Mutating an antibody Fv against GlnB-like protein 2

The target was the nitrogen fixation nifHD region GlnB-like protein 2 from Methanobacterium ivanovii. Its site was mostly helical, with a hydrophobic patch bordered by acidic residues and a few basic ones. All the structures and binding effects described here came from computation, not from experiment.

Target sequence: MKEIIAIIRPNKINRTKEVLDALGFSSMTANAVFGRGRQKAIVGEVTFAIQNKDLREEEGSMRYIPKRMISLVVPDEDASLVVESIMKVNKTGQIGDGKIFVCPIEDAVRVRTKESGEDAIL

Starting Fv: VH: QVQLQQWGAGLLKPSETLSLTCAVYGGSFNYYYWSWIRQPPGKGLEWIGEINHSGSTNYNPSLKSRVTMSVDTSKNQFSLKVSSVTAADTAVYFCAREPQPHVPAFVWGKGTTVTVSS VL: QSVLTQPPSASGTPGQRVSISCSGSSSNIGRTNVWWYQQLPGTAPKLLIFVNDFRPSGVPDRFSGSKSGTSASLAISGLRSEDEADYYCAAEDSSLDMNVFGTGTKVTVL

The predicted pose of the binder on its target:
Amino acid sequence: MKEIIAIIRPNKINRTKEVLDALGFSSMTANAVFGRGRQKAIVGEVTFAIQNKDLREEEGSMRYIPKRMISLVVPDEDASLVVESIMKVNKTGQIGDGKIFVCPIEDAVRVRTKESGEDAIL
Amino acid sequence: QVQLQQWGAGLLKPSETLSLTCAVYGGSFNYYYWSWIRQPPGKGLEWIGEINHSGSTNYNPSLKSRVTMSVDTSKNQFSLKVSSVTAADTAVYFCAREPQPHVPAFVWGKGTTVTVSS
Amino acid sequence: QSVLTQPPSASGTPGQRVSISCSGSSSNIGRTNVWWYQQLPGTAPKLLIFVNDFRPSGVPDRFSGSKSGTSASLAISGLRSEDEADYYCAAEDSSLDMNVFGTGTKVTVL
Repeated sequence: MKEIIAIIRPNKINRTKEVLDALGFSSMTANAVFGRGRQKAIVGEVTFAIQNKDLREEEGSMRYIPKRMISLVVPDEDASLVVESIMKVNKTGQIGDGKIFVCPIEDAVRVRTKESGEDAIL
Repeated sequence: QVQLQQWGAGLLKPSETLSLTCAVYGGSFNYYYWSWIRQPPGKGLEWIGEINHSGSTNYNPSLKSRVTMSVDTSKNQFSLKVSSVTAADTAVYFCAREPQPHVPAFVWGKGTTVTVSS
Repeated sequence: QSVLTQPPSASGTPGQRVSISCSGSSSNIGRTNVWWYQQLPGTAPKLLIFVNDFRPSGVPDRFSGSKSGTSASLAISGLRSEDEADYYCAAEDSSLDMNVFGTGTKVTVL
């Protein structure tokens, strides 16, 4: 199993969801997040900075751009299809198109039924 | 890489029952839907039906009265039976994997030729 | 009758563009997405286009798909001799509660 994590533009989220739904991948999580540009991110220290607009105006401060994060878990054989589909929707050729992480998942367990592995992500 | 391997009797007489099996290798059996599609000689593709690992089926309404699909989850196999065959059932039969119910197939078996003699 | 109608044949010379139509209805193409398959002689169908205009890995970009209303189209630009095959559209049909295939189009390279 693979977890696919896509960090993409807010205005591309609905079309990305539509394409994934059309392929039958309806079970996904989506969150509002902030992405750092070309400068190194200080992950974990910026929770309050997301809520504070004044940090965007400071000279030399980190600049965070609103993004959307989509997460879904799929069988290994579907990972490339999902990645290619997300890329097709989101690629403009410009900075800010986003990133896709393909993460191995060792196991999954459905809380309601105790199903495990791929049965848990049905 | 998922692979579908199919087999079954290739030559039948009218009124016999066609029986085909498809084995699934290198991929999940339970996550997907499994389908059969047939193609008469020189003609187009006809969707026959789909089944999941729990035995839930959906059949082409024009064939439903003669078609039965089944699964053997212990062997990662699914099967097709077509009763009361005629020459019109002469075709190449393909097994296939559907990502979800009613989502067209992404992966196809190599096909099995079935001939119903006259 | 087939639910999705395609022209029975299309032809072109190497380098030309060939288009194949797929005509459906509001119960299929009008509300869902279109898949395209290529079938080389003596082989199983191979997925060529999914979700109207997406190409799987390994499919050349000279193949393109589109959808408008209740119809879809496959275009082959820069036609090559290896493109000589049968082409099928497919979609879900909500009235029949099944996947349906087009009537098929034989592409001949002259």

Numbering is sequential along each chain, and antibody residues are marked heavy or light. In the starting model, heavy CDR1 lay against target Pro75, Glu77, Asp78 and the C-terminal residues. Heavy CDR3 reached target Glu77 and the hydrophobic patch around Leu23 and Leu81, while light CDR2 met the target helices carrying Val19 and Lys88. Each trial was made on, and compared with, the working design, meaning the best one so far.

Trial 1 combined histidine in place of heavy Tyr32, alanine in place of heavy Gln100 and leucine in place of light Phe54, and ranked slightly higher than the start. The histidine kept the hydrogen bond to target Asp78 with less packing, and the alanine still met target Gly24. The leucine held target Val19 but gave up Ser85, Lys88 and Val89. A like-charge encounter between light Arg55 and target Lys88 also disappeared, which may have helped, though no single mutation could be credited. All three were carried forward.

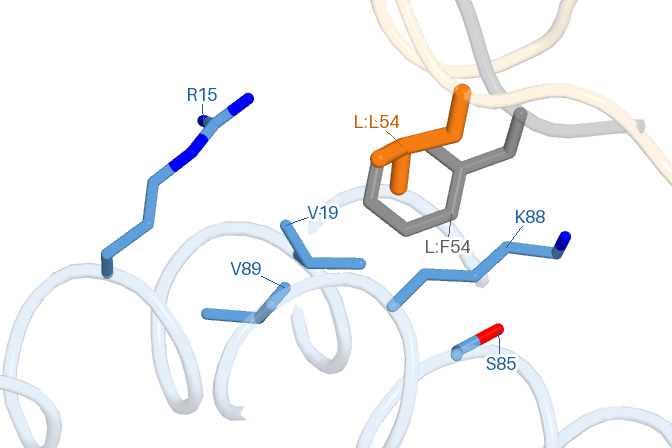
Leucine in place of light Phe54, with the old side chain gray, the new one orange, and target Arg15, Val19, Ser85, Lys88 and Val89 blue. Dashes in these pictures mark polar contacts in a single prediction; the description keeps to bonds found in a majority of the models.

Trial 2, serine in place of heavy Asn30, was predicted to be neutral. The asparagine had hydrogen-bonded to target Asp119, whereas the shorter serine only grazed target Glu118. That bond was apparently worth little, as is common where water can compete. The working design kept asparagine.

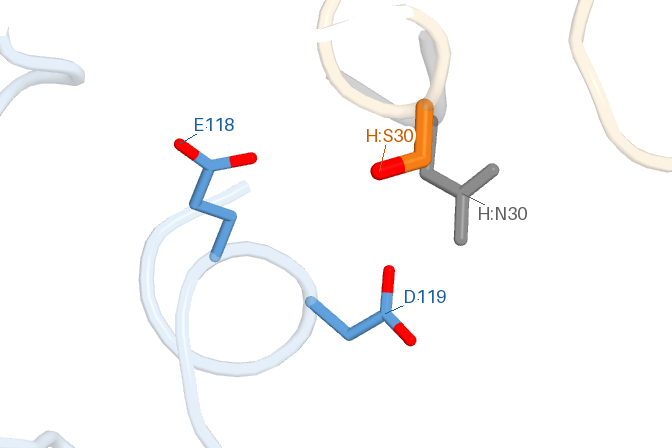
Serine in place of heavy Asn30, near target Glu118 and Asp119.

In trial 3, leucine in place of heavy Pro99 was predicted to be beneficial. The proline had scarcely reached target Leu23, but the leucine settled against Leu23, Phe25 and Leu81. Heavy Phe106 lost its contacts with the two target leucines, and heavy Arg97 gained a salt bridge to target Glu77. A branched nonpolar side chain probably buried the patch more fully than the compact proline ring could. The mutation joined the working design.

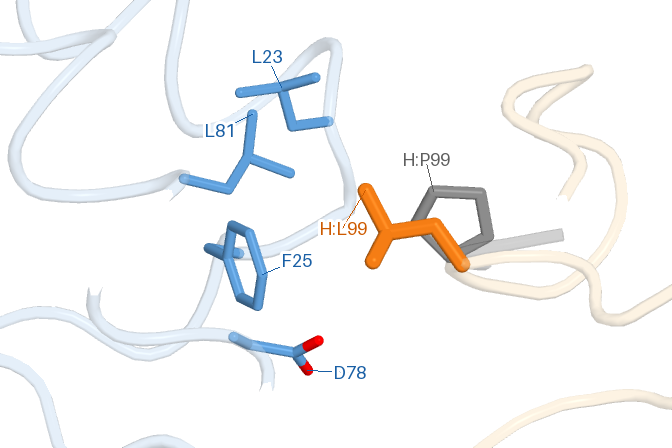
Leucine in place of heavy Pro99, with target Leu23, Phe25, Asp78 and Leu81.

Trial 4 put tyrosine in place of heavy Ala105 and ranked higher. The alanine had made no lasting contact, while the tyrosine lay against target Leu23 and Leu81. No other contacts changed, so the likeliest explanation was that the ring extended heavy CDR3's coverage of hydrophobic surface that a methyl group could not reach. The tyrosine was kept.

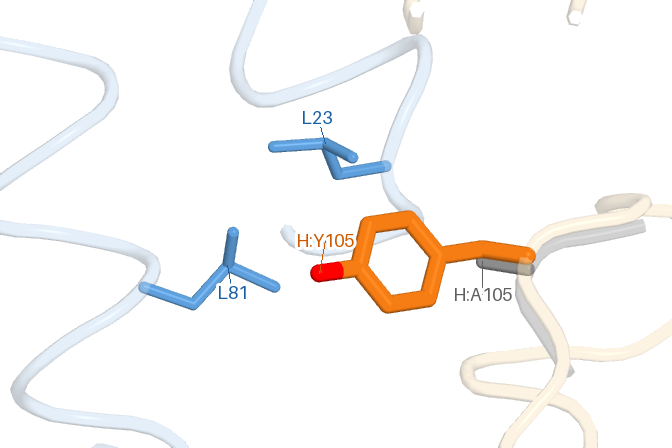
Tyrosine in place of heavy Ala105, beside target Leu23 and Leu81.

Trial 5 tested serine in place of heavy Asn30 on this updated design, and it ranked about level. The hydrogen bond to target Asp119 gave way to faint contact with Glu118, Asp119 and Leu122. Heavy Ser28 also lost a hydrogen bond to target Glu77, and heavy Tyr105 slipped off target Leu23, at no evident cost. The serine was not adopted.

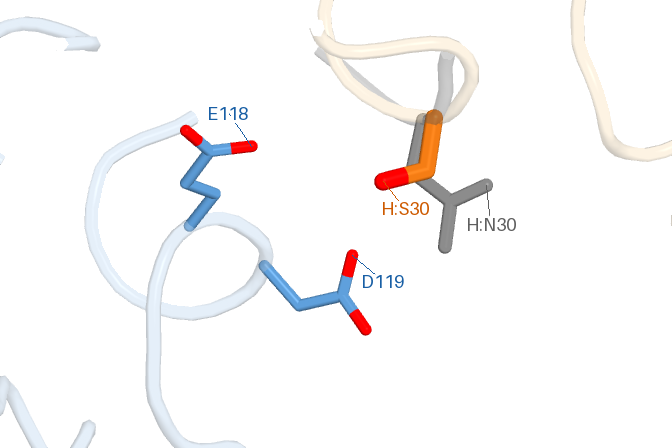
Serine in place of heavy Asn30, with target Glu118 and Asp119.

Trial 6 brought together serine in place of heavy Asn30, glycine in place of heavy Ser54 and proline in place of light Asn33, with a neutral predicted effect. The bond to target Asp119 was lost again. Heavy position 54 had no stable contact before or after, and light position 33 only brushed target Ala22 either way. Their peripheral locations probably explained the tolerance, and none of the mutations was kept.

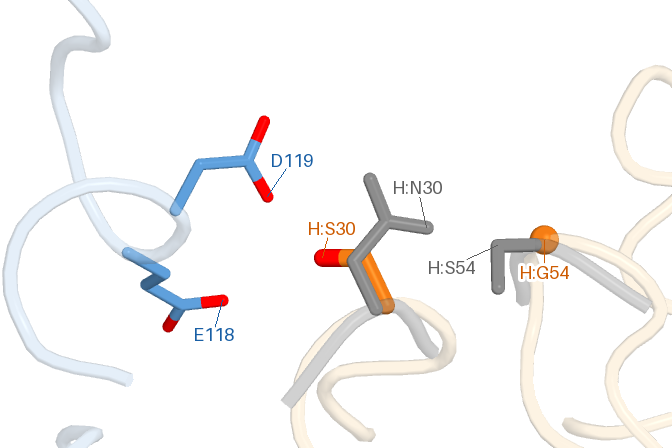
Serine in place of heavy Asn30 and glycine in place of heavy Ser54, with target Glu118 and Asp119.

With tyrosine in place of light Pro56, trial 7 ranked about the same. The proline had skimmed target Lys88, and the tyrosine found no consistent partner, so its extra bulk presumably buried nothing useful. Heavy Tyr105 and light Val51 both lost contact with target Leu23. The proline stayed.

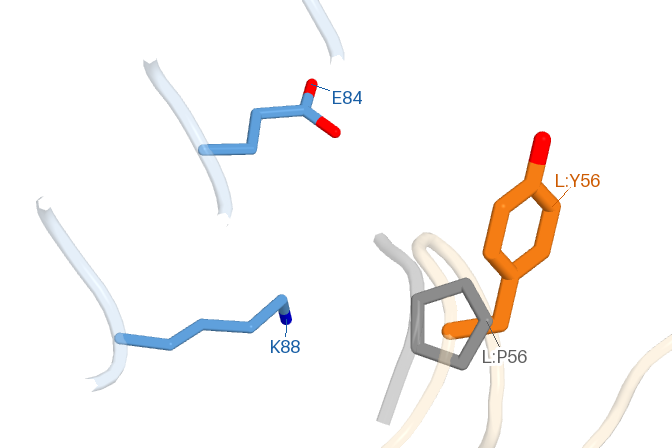
Tyrosine in place of light Pro56, with target Glu84 and Lys88.

Methionine in place of heavy Ser28 was predicted to be neutral in trial 8. The serine's side chain had hydrogen-bonded to target Glu77 and Glu118. Methionine kept the backbone bond to target Glu77 and the contact with Pro75, and rested against Glu118 and Ile121. Heavy Arg97 lost its salt bridge to target Glu77. Added packing seemed to offset the lost polar contacts, and the working design was unchanged.

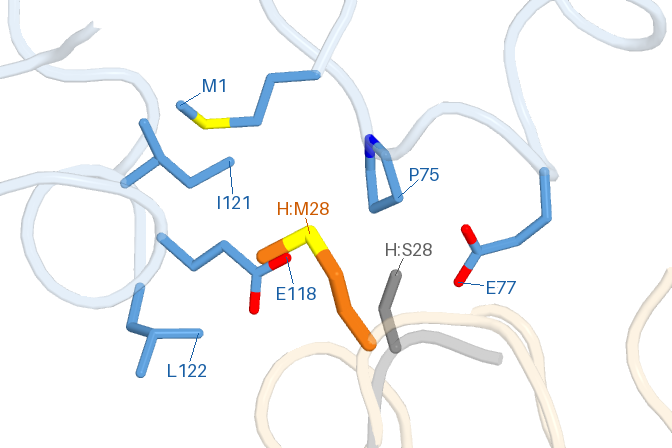
Methionine in place of heavy Ser28, among target Pro75, Glu77, Glu118 and Ile121.

Trial 9 had tyrosine in place of heavy His32, proline in place of heavy Tyr105 and methionine in place of heavy Phe106, and ranked slightly lower. Tyrosine preserved the hydrogen bond to target Asp78, although heavy Arg97 lost its salt bridge there. Proline gave up target Leu23 and Leu81, while methionine picked up Leu81, perhaps compensating in part. The set was discarded.

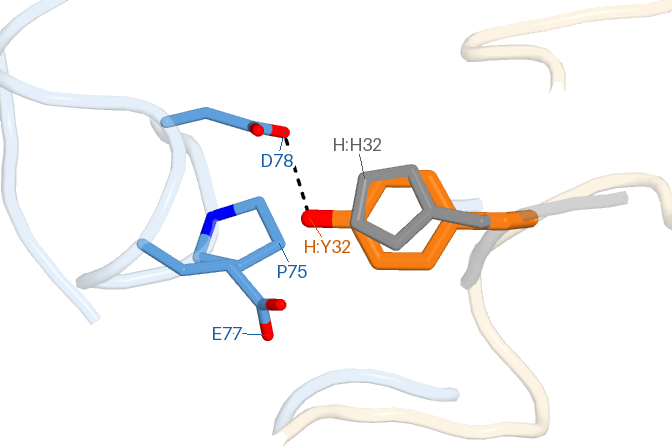
Tyrosine in place of heavy His32, beside target Pro75, Glu77 and Asp78.

Trial 10 used tyrosine in place of heavy His32, proline in place of heavy Tyr105 and asparagine in place of light Thr32, a combination predicted to be deleterious. Proline again left the hydrophobic patch, though heavy Phe106 moved onto target Leu23 and Leu81. Target Asp78 kept its hydrogen bond to heavy position 32 but lost its bridge to heavy Arg97. Light position 32 never engaged steadily. Losing the ring at heavy position 105 plausibly contributed, but the trial did not isolate it. Nothing was carried forward.

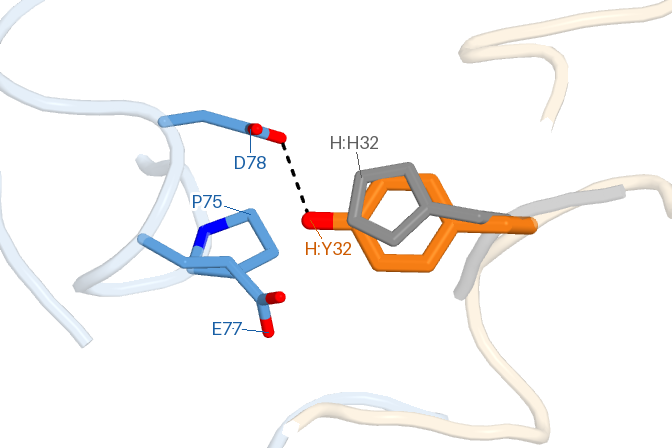
Target Pro75, Glu77 and Asp78, shown with tyrosine in place of heavy His32.

In trial 11, glutamine in place of heavy Arg97 ranked lower. The arginine had formed salt bridges with target Glu77 and Asp78, and the shorter, uncharged glutamine held neither. Heavy Tyr105 also came away from target Leu23. As a single mutation, this was good evidence that the acidic pair favored a long, positively charged partner. The arginine remained.

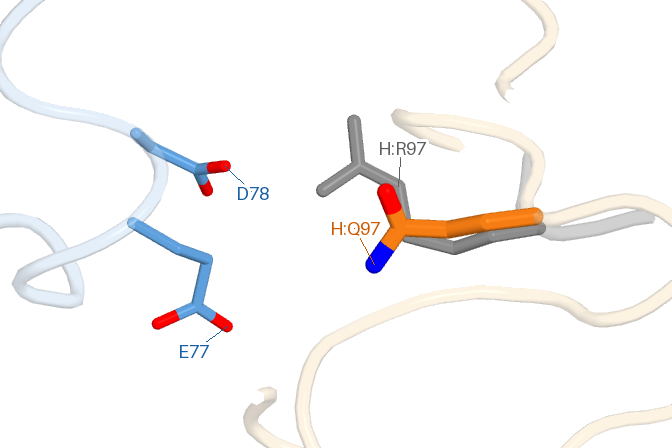
Glutamine in place of heavy Arg97, with target Glu77 and Asp78.

Trial 12 introduced phenylalanine in place of heavy Ser28, leucine in place of light Asn33 and glutamine in place of light Pro56, and was predicted to be deleterious. The ring touched target Pro75, Glu118, Ile121 and Leu122, the leucine met target Ala22, and the glutamine, like proline, only skimmed target Lys88. However, the serine's side-chain hydrogen bonds vanished, heavy Arg97 lost target Glu77, and light Val51 lost target Val19 and Leu23. Those losses may have outweighed the new packing, and the set was dropped.

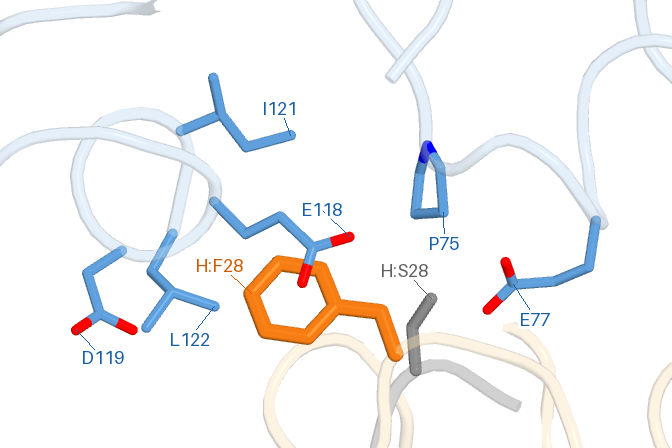
Phenylalanine in place of heavy Ser28, among target Pro75, Glu77, Glu118, Ile121 and Leu122.

With asparagine in place of heavy Gly27, lysine in place of heavy Ser28 and methionine in place of heavy Val103, trial 13 ranked far lower. The asparagine leaned on target Glu77, the lysine formed a salt bridge with target Glu118, and the methionine kept the valine's contact with target Leu23. Heavy Tyr31 traded target Ile121 for Glu118, and heavy His32 and Arg97 both lost target Glu77. Replacing glycine might have strained the loop, but the contacts did not explain so large a drop. The working design stood.

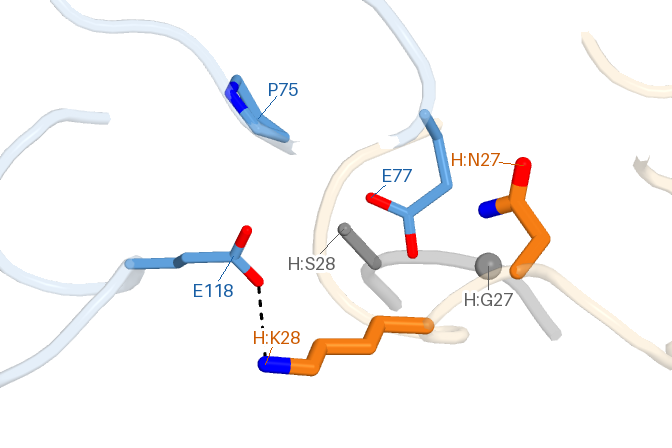
Lysine in place of heavy Ser28 and asparagine in place of heavy Gly27, near target Pro75, Glu77 and Glu118.

Trial 14 combined tyrosine in place of heavy His32, alanine in place of heavy Tyr105 and glutamate in place of light Asp53, and ranked lower. The tyrosine retained the hydrogen bond to target Asp78, and the glutamate retained the salt bridge to target Arg15. The alanine lost target Leu23 and Leu81, which made it the likeliest cause, given that trial 4 had isolated the reverse change. None of the three was kept.

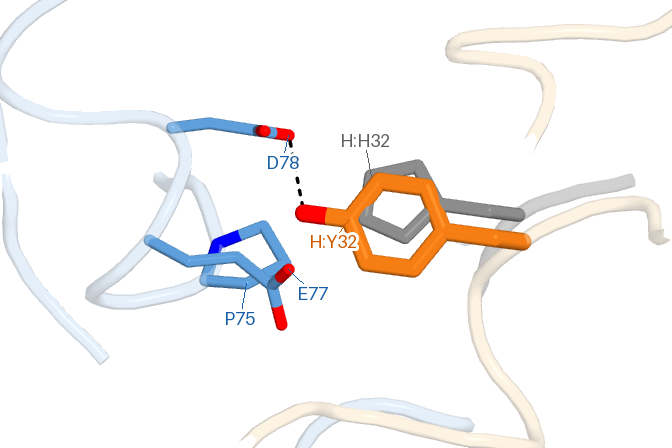
Tyrosine in place of heavy His32, near target Pro75, Glu77 and Asp78.

Tyrosine in place of heavy Leu99, in trial 15, was predicted to be strongly deleterious. It still touched target Phe25 and Leu81 but no longer Leu23. Nearby, heavy Tyr105 lost target Leu23, heavy Arg97 lost target Asp78, and heavy His32 lost target Glu77. New contacts at target Ala22 and Gly24 did not make up the difference. The larger, flat, polar-tipped side chain probably fitted poorly and displaced its neighbors, and the leucine stayed.

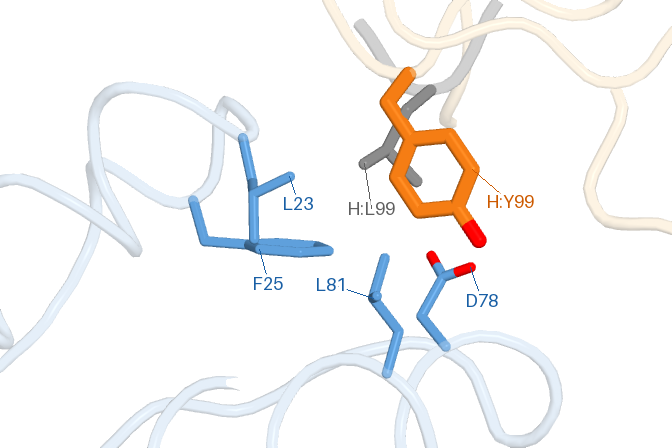
Tyrosine in place of heavy Leu99, with target Leu23, Phe25, Asp78 and Leu81.

Trial 16, isoleucine in place of heavy Asn30, left the ranking essentially unchanged. The hydrogen bond to target Asp119 became a glancing contact with Asp119 and Leu122. Target Glu77 lost polar contacts with heavy Ser28 and Arg97, while heavy Ala100 reached target Gly24 and light Leu54 reached target Lys88. As with serine, the asparagine's bond appeared dispensable. The mutation was not adopted.

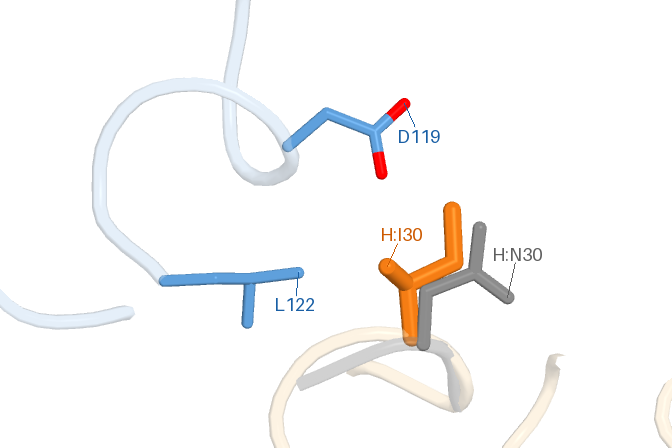
Isoleucine in place of heavy Asn30, near target Asp119 and Leu122.

In trial 17, phenylalanine in place of heavy Tyr105 was predicted to be neutral. Both rings covered target Leu23 and Leu81, suggesting that the ring mattered and the hydroxyl did not. Heavy Arg97 lost its bridge to target Glu77 but kept Asp78. The working design retained tyrosine.

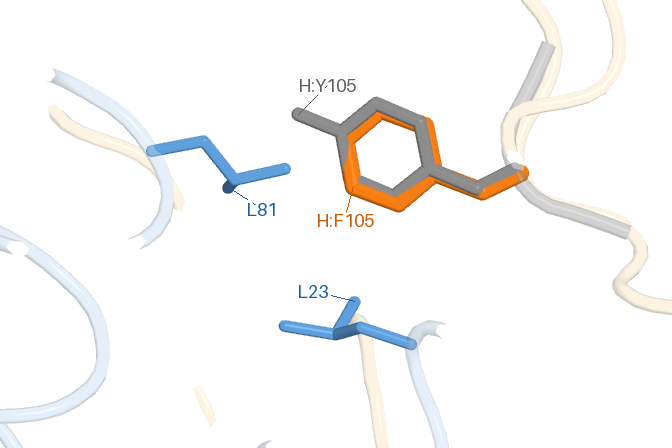
Phenylalanine in place of heavy Tyr105, beside target Leu23 and Leu81.

The best design overall was the one from trial 4, carrying heavy His32, Leu99, Ala100 and Tyr105 and light Leu54. It ranked far higher than the start, and its interface was predicted with moderate confidence.

Final Fv: VH: QVQLQQWGAGLLKPSETLSLTCAVYGGSFNYHYWSWIRQPPGKGLEWIGEINHSGSTNYNPSLKSRVTMSVDTSKNQFSLKVSSVTAADTAVYFCARELAPHVPYFVWGKGTTVTVSS VL: QSVLTQPPSASGTPGQRVSISCSGSSSNIGRTNVWWYQQLPGTAPKLLIFVNDLRPSGVPDRFSGSKSGTSASLAISGLRSEDEADYYCAAEDSSLDMNVFGTGTKVTVL

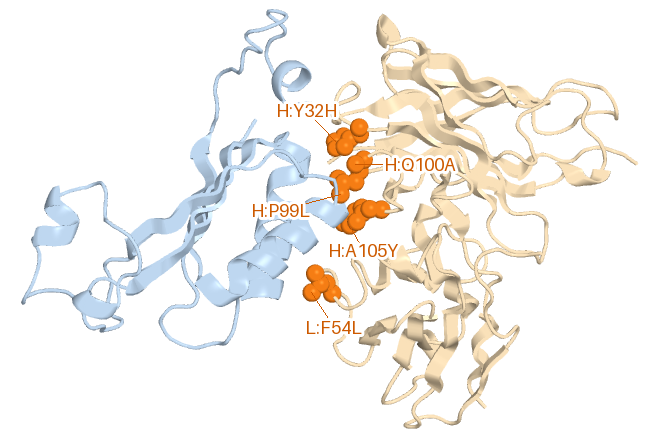
The whole final complex, with the target pale blue, the antibody pale orange and the side chains that differ from the start as orange spheres.

The predictions chiefly favored nonpolar coverage of target Leu23, Phe25 and Leu81 by heavy CDR3, with leucine at position 99 and an aromatic ring, either tyrosine or phenylalanine, at 105. They also favored arginine at heavy 97, facing target Glu77 and Asp78. Around that core, the model placed heavy Ser28 and His32 in hydrogen bonds with the acidic edge, heavy Tyr31 on target Pro75, Ile121 and Leu122, heavy Val103 and light Trp35, Phe50 and Val51 around target Leu23, and light Asp53 opposite target Arg15. Most of these supporting contacts were never tested individually.

Heavy position 30 tolerated both replacements tried, and methionine at heavy 28 or tyrosine at light 56 made little predicted difference. The predictions argued against tyrosine at heavy 99, glutamine at heavy 97 and removing the ring at heavy 105. They also disfavored the combinations that added contacts around heavy 27 and 28 while disturbing the polar network at target Glu77.